Designing a minibinder against a bacterial MarR-type protein

This site mixes nonpolar side chains, charged groups and stretches of loop backbone. A binder has to cover the oily parts while compensating any polar group that it takes away from water. The target is a bacterial HTH marR-type domain-containing protein, and the starting design is a helical minibinder of 64 residues.

Target: MADNTTVDESLDVITDALLTASRLLMAISARSVGQVDETITIAQFRTLVILSNRGPVNLATLAGLLGVQPSATGRMVDRLVAAGLIDRLPHPTSRRELLAALTARGRDVVHQVTAHRRTEIAAIVAKMPPAERHGLVRALTAFTAAGGEPDVHLDADIDL

Starting design: SDELRERLRELVDRFMREHPGLSPAVLEFEFFMEYGDDPDLGLDEDDYDFIDDLFDEYARRRRR

Structure prediction before any mutation:
Amino acid sequence: MADNTTVDESLDVITDALLTASRLLMAISARSVGQVDETITIAQFRTLVILSNRGPVNLATLAGLLGVQPSATGRMVDRLVAAGLIDRLPHPTSRRELLAALTARGRDVVHQVTAHRRTEIAAIVAKMPPAERHGLVRALTAFTAAGGEPDVHLDADIDL
Amino acid sequence: SDELRERLRELVDRFMREHPGLSPAVLEFEFFMEYGDDPDLGLDEDDYDFIDDLFDEYARRRRR
């Protein structure tokens, strides 16, 4: 019977490599936010990304997606409304519910940060040996599929 | 607790002073990388929300 210790050690090495890559990608995101809008936090930007991917949602759904308390979500939405990045819209079937939705400026911030992130990531990839780039695409595609990450893009190459 | 919240405010304020010129998003990221799982602080989910509120407060002031 094959020893699972060897498989576990290989998994630990891969996991550590992904954690290291994750730290780099998160640092790129933080810098990109700061370059585009020095007045928002990472948590606020994450809210904008959720709304970009999901469209308008009520505050309870948003709190669940963020993993934070409803009161913290309400405060964050208030600040983003004041900043002009989010609007509250009437719910189509409930007079008591409001939906949080990106404004045009909010969508623009998401697009600008994404563009900055793409530029930084592309510069890093350009320094990699070409053989490693090809293996990376296949490995990352398998990884994101296993994690259930949807392929949602805000960039211009989405079919018009 | 109120005691932990006062410690966090002081810690965040000192962290901001020790890293001038960094954007609020980078500061928040680096703060959580250093202190987010510190066993001496014992941060829970509500504490993370409180810390994010502190960084939001400073982000709105815009650093010089």
């Amino acid at each position: 019977m094959a020893d699972n210790t060897t498989v576990d050690e290989s998994l630990d090495v891969i996991t550590d490599a992904l954690l290291t890559a994750s730290r780099l990608l998160m640092a790129i995101s933080a810098r990109s936010v700061g370059q585009v809008d020095e007045t928002i936090t990472i948590a606020q930007f994450r809210t904008l990304v959720i709304l970009s991917n999901r469209g308008p949602v009520n505050l309870a759904t948003l709190a669940g997606l963020l993993g934070v308390q409803p009161s913290a979500t309400g405060r964050m939405v208030d600040r983003l409304v004041a900043a002009g990045l989010i609007d509250r819209l009437p719910h189509p079937t409930s007079r008591r519910e409001l939906l949080a939705a990106l404004t045009a400026r909010g969508r623009d911030v998401v697009h600008q940060v994404t563009a900055h992130r793409r530029t930084e990531i592309a510069a890093i990839v350009a320094k990699m040996p070409p053989a490693e780039r090809h293996g990376l695409v296949r490995a990352l595609t398998a990884f994101t599929a296993a994690g259930g990450e949807p392929d949602v893009h805000l960039d211009a190459d989405i079919d018009l | 607790s109120d005691e932990l919240r006062e410690r966090l405010r002081e810690l965040v304020d000192r962290f901001m002073r020790e890293h001038p010129g960094l954007s609020p998003a980078v500061l928040e990221f680096e703060f959580f990388m250093e202190y987010g799982d510190d066993p001496d602080l014992g941060l829970d989910e509500d504490d993370y929300d409180f810390i994010d509120d502190l960084f939001d407060e400073y982000a709105r002031r815009r650093r010089r």

All structures and binding effects here are model predictions, not experimental findings. Each variant is made from the reference, the best design so far, and compared with it. Residues are the binder's unless marked as the target's.

1. What comes of arginine in place of Glu28 and tyrosine in place of Phe29? The variant ranks lower and is dropped. Neither it nor the starting design has a reliable placement on the target, so contacts cannot explain the difference.

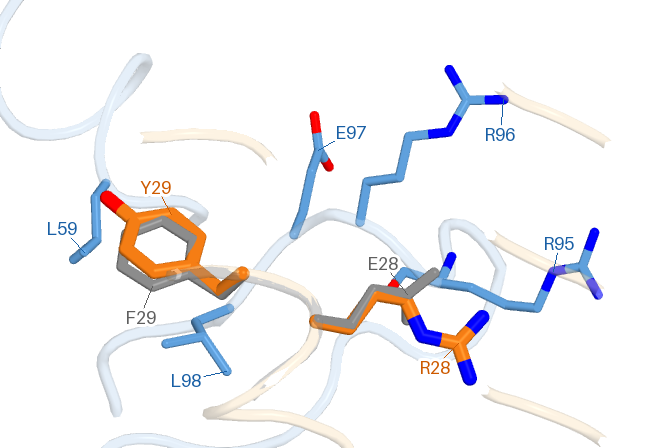
Arginine and tyrosine (orange) in place of Glu28 and Phe29 (gray) near target Arg95, Arg96 and Glu97 (blue), with the old binder overlaid on the new pose. Only one of the repeated predictions is pictured each time, with dashes for its possible hydrogen bonds; the text goes by what most predictions agree on, which may be fewer bonds.

2. How does aspartate in place of Glu28 fare? It ranks lower, and the starting design remains the reference. The edit keeps the charge on a shorter side chain, but the pose is still too uncertain to interpret.

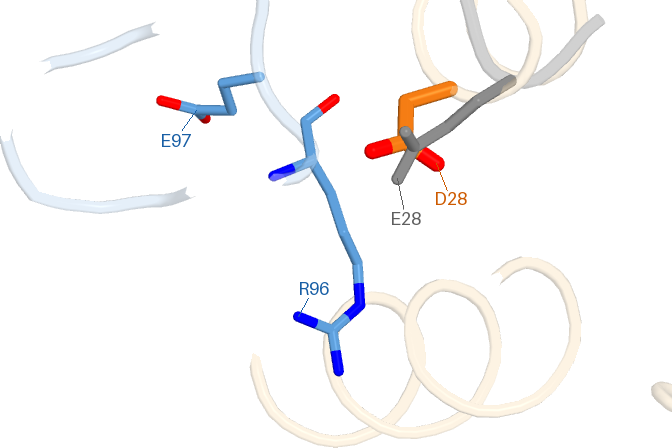
Aspartate in place of Glu28 near target Arg96 and Glu97, with the old binder overlaid on the new pose.

3. What about valine in place of Pro24? This variant ranks higher and becomes the reference. A defined pose emerges, with Val24 resting against target Glu38, Thr39 and Thr41 and forming a backbone-to-backbone hydrogen bond with that glutamate. Proline lacks a backbone NH, so supplying one may allow this pairing.

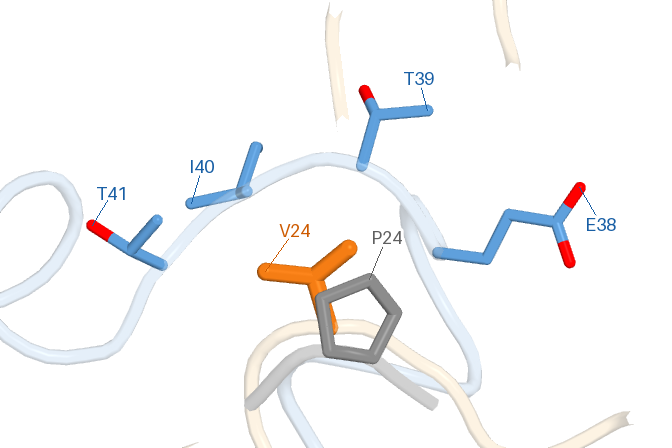
Valine in place of Pro24 beside target Glu38 to Thr41.

4. What follows from glutamate in place of both Asp49 and Asp53? The variant ranks far higher, and both edits are kept. Position 49 trades contact with target Val68 and Ala72 for a salt bridge to target Arg79. Position 53, formerly bridging target Arg75 and Arg79, lies against both but bridges only the first. Nearby, Asp52 gains a hydrogen bond to the backbone of target Ala43. Longer acids may seat the helix better, though neither edit is isolated.

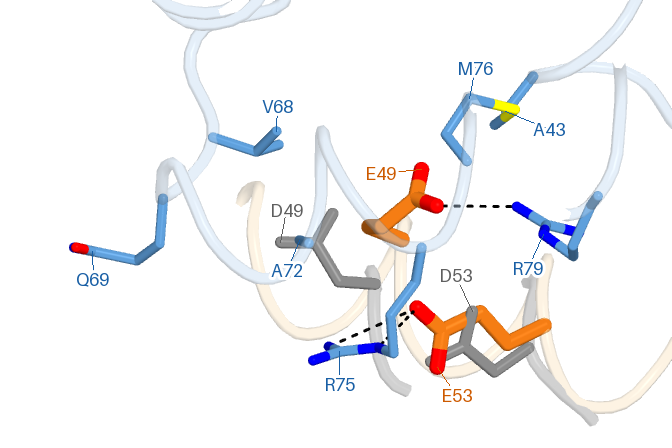
Glutamate in place of Asp49 and Asp53 near target Val68, Ala72, Arg75 and Arg79.

5. How do aspartate in place of Glu45 and asparagine in place of Asp52 fare? The pair is predicted to be very damaging and is discarded. Glu45 only grazes the target, whereas Asp52 hydrogen-bonds to target Thr41 and Ala43 and forms a salt bridge with target Arg79. Neither replacement holds a steady contact, and the loss at 52 seems the likelier cause.

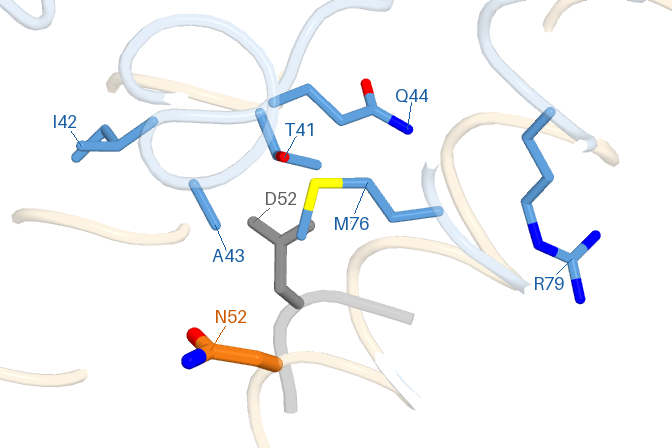
Asparagine in place of Asp52 near target Thr41, Ala43 and Arg79.

6. What of arginine in place of Glu6 with phenylalanine in place of Asp52? The variant ranks far lower, so the reference stands. Position 6 stays out of the interface. Phe52 gives up the aspartate's polar bonds and finds no lasting contact, perhaps because its rigid ring fits poorly.

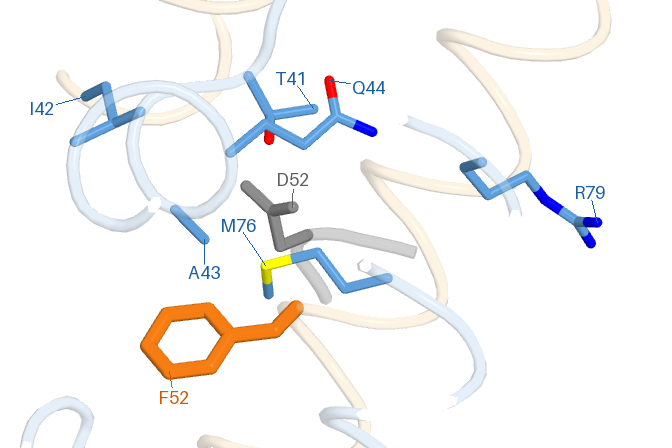
Phenylalanine in place of Asp52 near target Thr41, Ala43 and Met76.

7. What does histidine in place of Phe32 do? It is predicted to be very damaging, and Phe32 stays. A light touch on target Ile42 disappears, and Asp52 loses its hold on target Thr41. So slight a direct contact hardly explains the drop; the phenyl ring may support the binder's own helix packing.

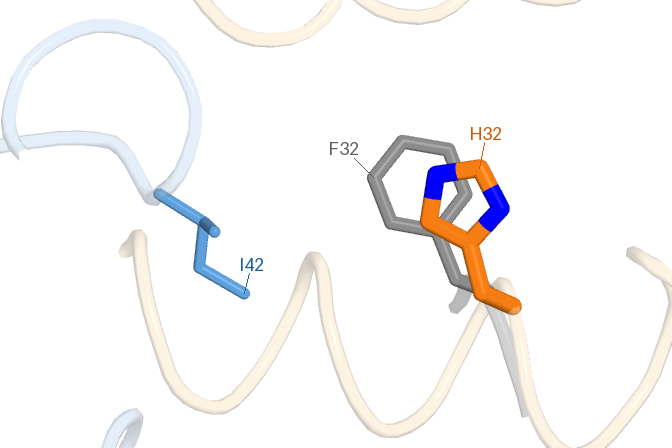
Histidine in place of Phe32 near target Ile42.

8. What happens with threonine in place of Met16 and methionine in place of Asp52? The variant ranks higher and is the new reference. Position 16 has no steady target contact either way. Met52 exchanges the aspartate's polar bonds for nonpolar contact with target Ala43, Val68 and Met76. Ala25 gains a backbone hydrogen bond with target Ile40, while Glu49 loses its salt bridge. A flexible, oily chain plausibly fits where asparagine and phenylalanine do not.

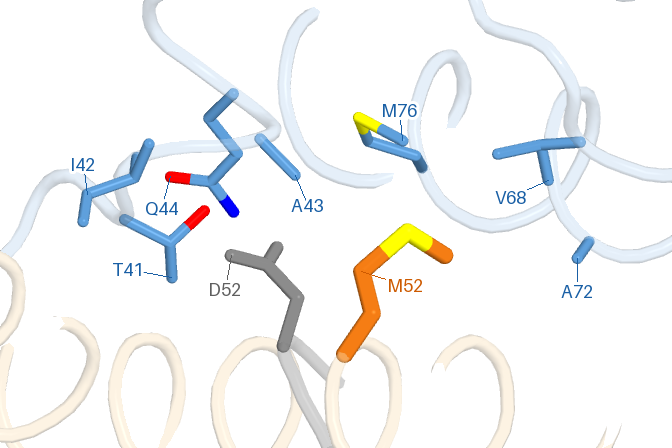
Methionine in place of Asp52 among target Ala43, Val68 and Met76.

9. How about histidine in place of Ser23 and leucine in place of Val26? The variant ranks far lower and is set aside. In the reference, Ser23 meets target Gly34 and Glu38, and Val26 meets target Ala30 and Arg31. With the larger residues no dependable pose remains, which suggests crowding at one or both positions.

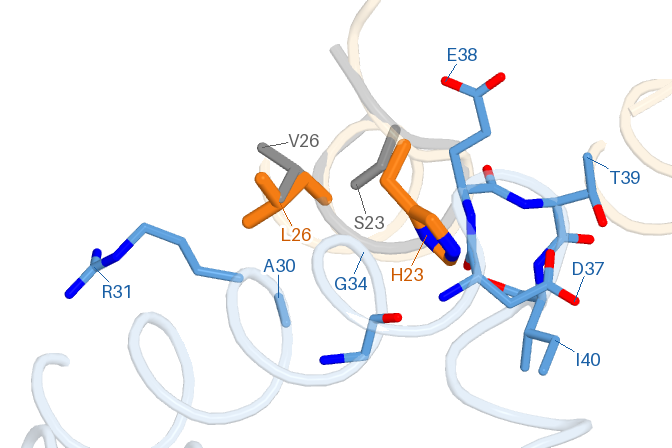
Histidine and leucine in place of Ser23 and Val26, overlaid on the earlier pose near target Ala30, Arg31, Gly34 and Glu38.

10. What comes of glutamate in place of Met33 and glycine in place of Asp56? Together they are predicted to be advantageous, and both carry forward. Glu33 keeps the contact with target Arg23 and adds a salt bridge to it. Gly56 gives up a hydrogen bond to target Gln44 and a salt bridge to target Arg79. The new charge pair may outweigh those losses, but the contributions cannot be separated.

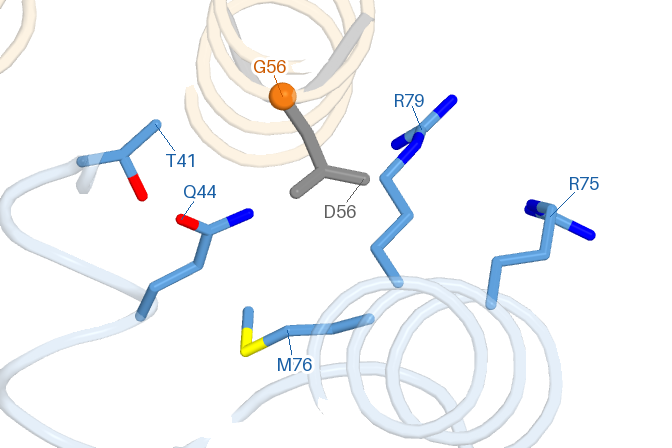
Glycine in place of Asp56 near target Thr41, Gln44 and Arg79.

11. How does glutamate in place of Asp40 fare? It ranks about the same and is not adopted. Neither acid at this loop position engages the target steadily.

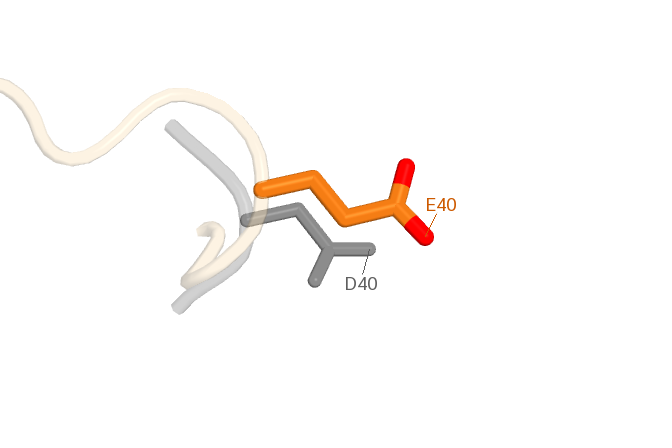
Glutamate in place of Asp40, with no target residue near enough to draw.

12. What about threonine in place of Ala59? The variant ranks lower, so alanine stays. Ala59 brushes target Thr39 and Thr41, whereas Thr59 leans on target Glu38, and Arg63 loses its hydrogen bond to target Thr39. The branched side chain may displace the end of this helix.

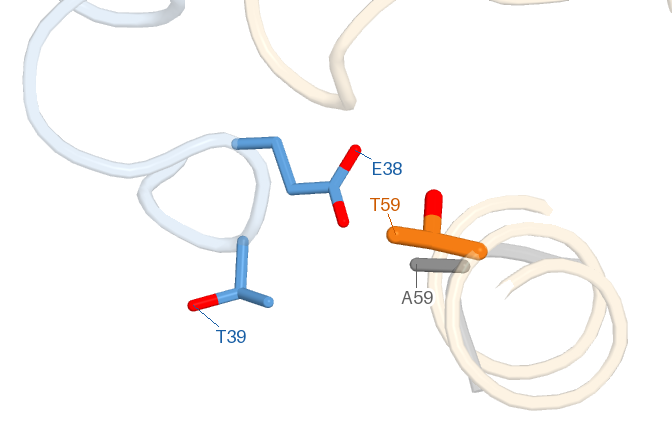
Threonine in place of Ala59 near target Glu38 and Thr39, with the old binder overlaid on the new pose.

13. What does isoleucine in place of Ala25 do? It is predicted to be very damaging and is dropped. Ile25 retains alanine's contacts with target Ala30, Val33 and Ile40 and also reaches target Thr41, Ile42 and Leu160. However, Val24 parts from target Ile40 and Met52 from target Met76, as though the added bulk wedges the surfaces apart.

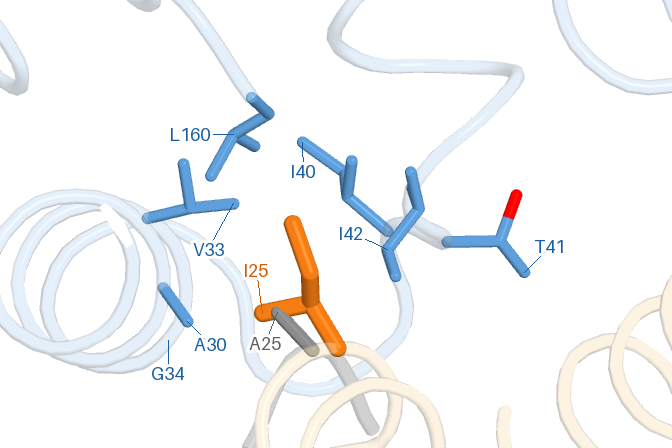
Isoleucine in place of Ala25 among target Ala30, Val33, Ile40, Ile42 and Leu160.

14. What follows from tyrosine in place of Arg62 and glutamine in place of Arg63? The variant ranks lower, and both arginines stay. Tyr62 lies against target Glu38 and Thr39 but cannot form the former salt bridge to that glutamate. Gln63 only skims target Thr39, to which Arg63 hydrogen-bonds. Either polar loss could be responsible.

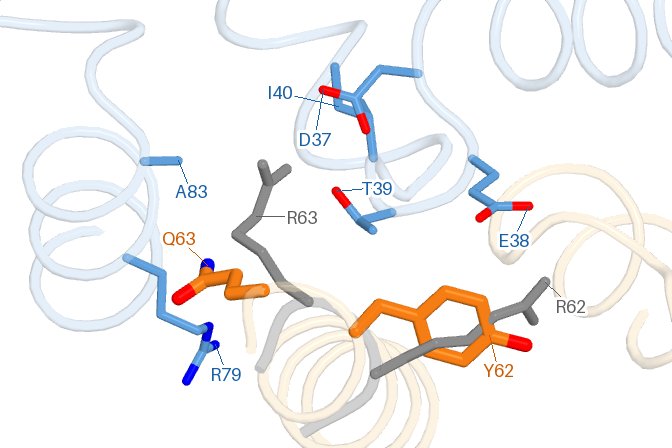
Tyrosine and glutamine in place of Arg62 and Arg63 near target Glu38 and Thr39.

15. How about aspartate in place of Glu49? The edit is predicted to be tolerated, ranking about level, and Glu49 stays. Contact with target Ala72 goes, but both acids touch target Val68 and hydrogen-bond to the backbone of target Gln69, which may be enough in this reference.

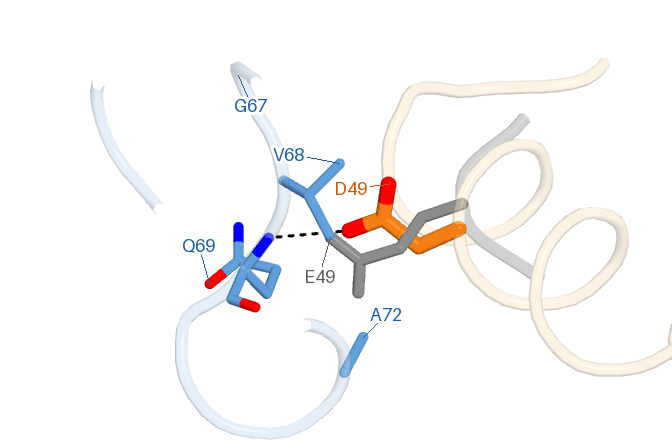
Aspartate in place of Glu49 near target Val68, Gln69 and Ala72.

16. What happens with valine in place of Ala25? The variant ranks far lower and is discarded. Val25 adds contact with target Thr41 and Ile42 but loses the backbone bond to target Ile40, and Met52 leaves target Val68 and Met76. As with isoleucine, the space seems too tight for a branched side chain.

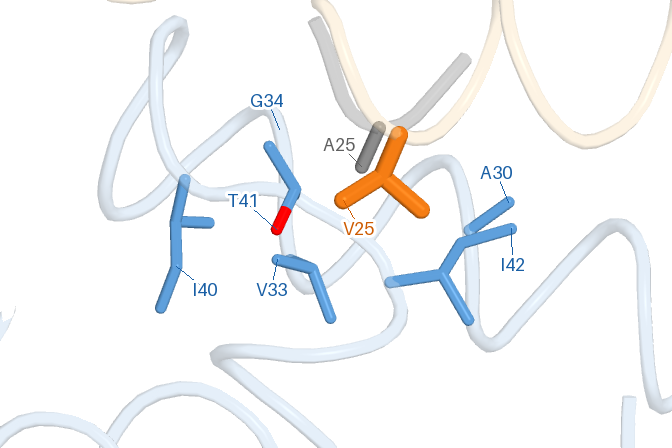
Valine in place of Ala25 among target Ala30, Val33, Ile40 and Ile42.

17. What of alanine in place of Arg60? This variant ranks higher and becomes the reference. Arg60 holds a positive charge close to target Arg79, which neutral Ala60 merely grazes. Relief of repulsion is the likely benefit.

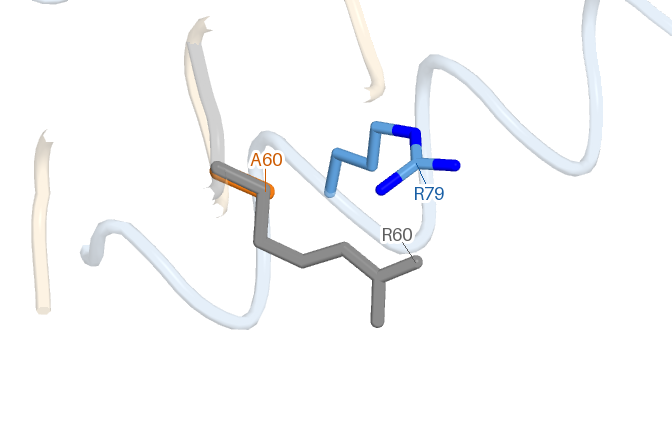
Alanine in place of Arg60 near target Arg79.

18. How does lysine in place of Arg62 fare? It ranks about the same, leaving the reference unchanged. Lysine preserves the salt bridge to target Glu38 and the contact with target Thr39, so either positive residue appears to serve.

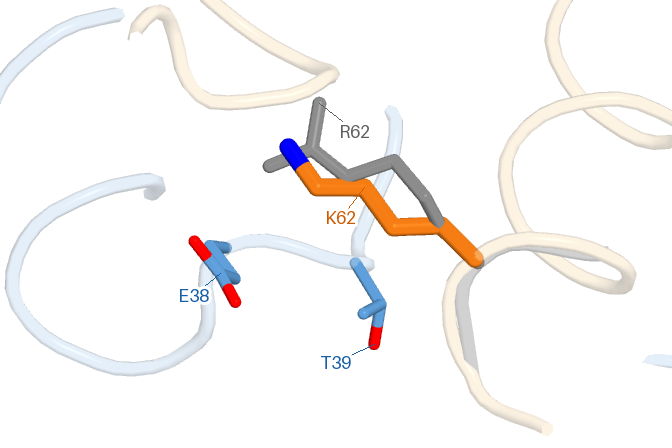
Lysine in place of Arg62 near target Glu38 and Thr39.

19. What comes of tyrosine in place of both Ser23 and Gly56? The pair is predicted to be very damaging and is not kept. Tyr23 adds target Gln35 to serine's contacts, and Tyr56 replaces glycine's faint contacts with a hydrogen bond to the backbone of target Thr39. The binder shifts, and Val24 and Ala25 lose their hold on target Ile40. One or both rings may be too large for the earlier pose.

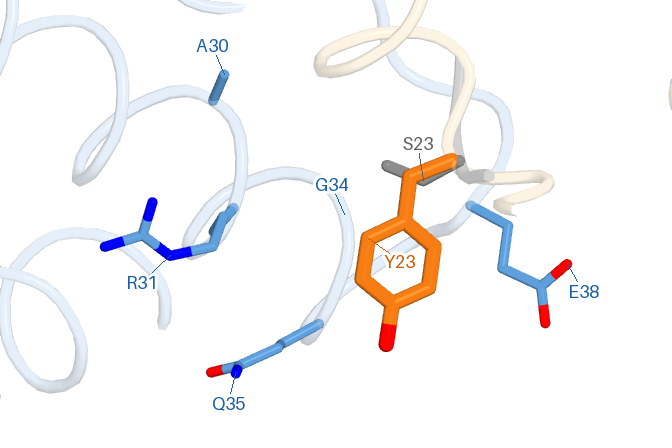
Tyrosine in place of Ser23 near target Gly34, Gln35 and Glu38.

The best design overall is variant 17, which ranks far higher than the start and has a confidently predicted interface. It carries Thr16, Val24, Glu33, Glu49, Met52, Glu53, Gly56 and Ala60.

Final design: SDELRERLRELVDRFTREHPGLSVAVLEFEFFEEYGDDPDLGLDEDDYEFIMELFGEYAARRRR

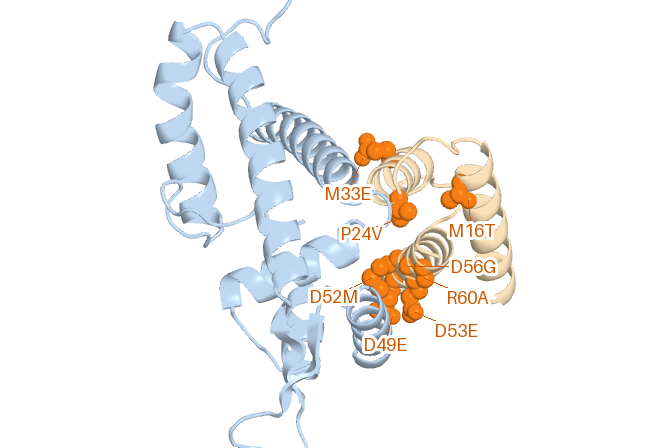
The final complex, with the target pale blue, the binder pale orange and side chains that differ from the start as orange spheres.

The predictions favor a close fit at positions 23 to 26. Valine at 24 and alanine at 25 pair their backbones with target Glu38 and Ile40, flanked by compact Ser23 and Val26. Further along, Glu28 hydrogen-bonds to the backbone of target Ile42, Phe29 covers target Met26, Ala27 and Ala30, and phenylalanine is preferred to histidine at 32. At 52, flexible, nonpolar methionine suits target Ala43, Val68 and Met76.

Around this core, the favored designs match polar partners: acids at 33 and 53 for target Arg23 and Arg75, either acid at 49 for the backbone of target Gln69, a positive residue at 62 for target Glu38, and arginine at 63 for target Thr39. Several of these preferences rest on paired edits. The predictions argue against branching at 25 or 59, added bulk around 23, 26 and 56, and a positive charge at 60 beside target Arg79. Extra local contact is not favored when it loosens the fit elsewhere.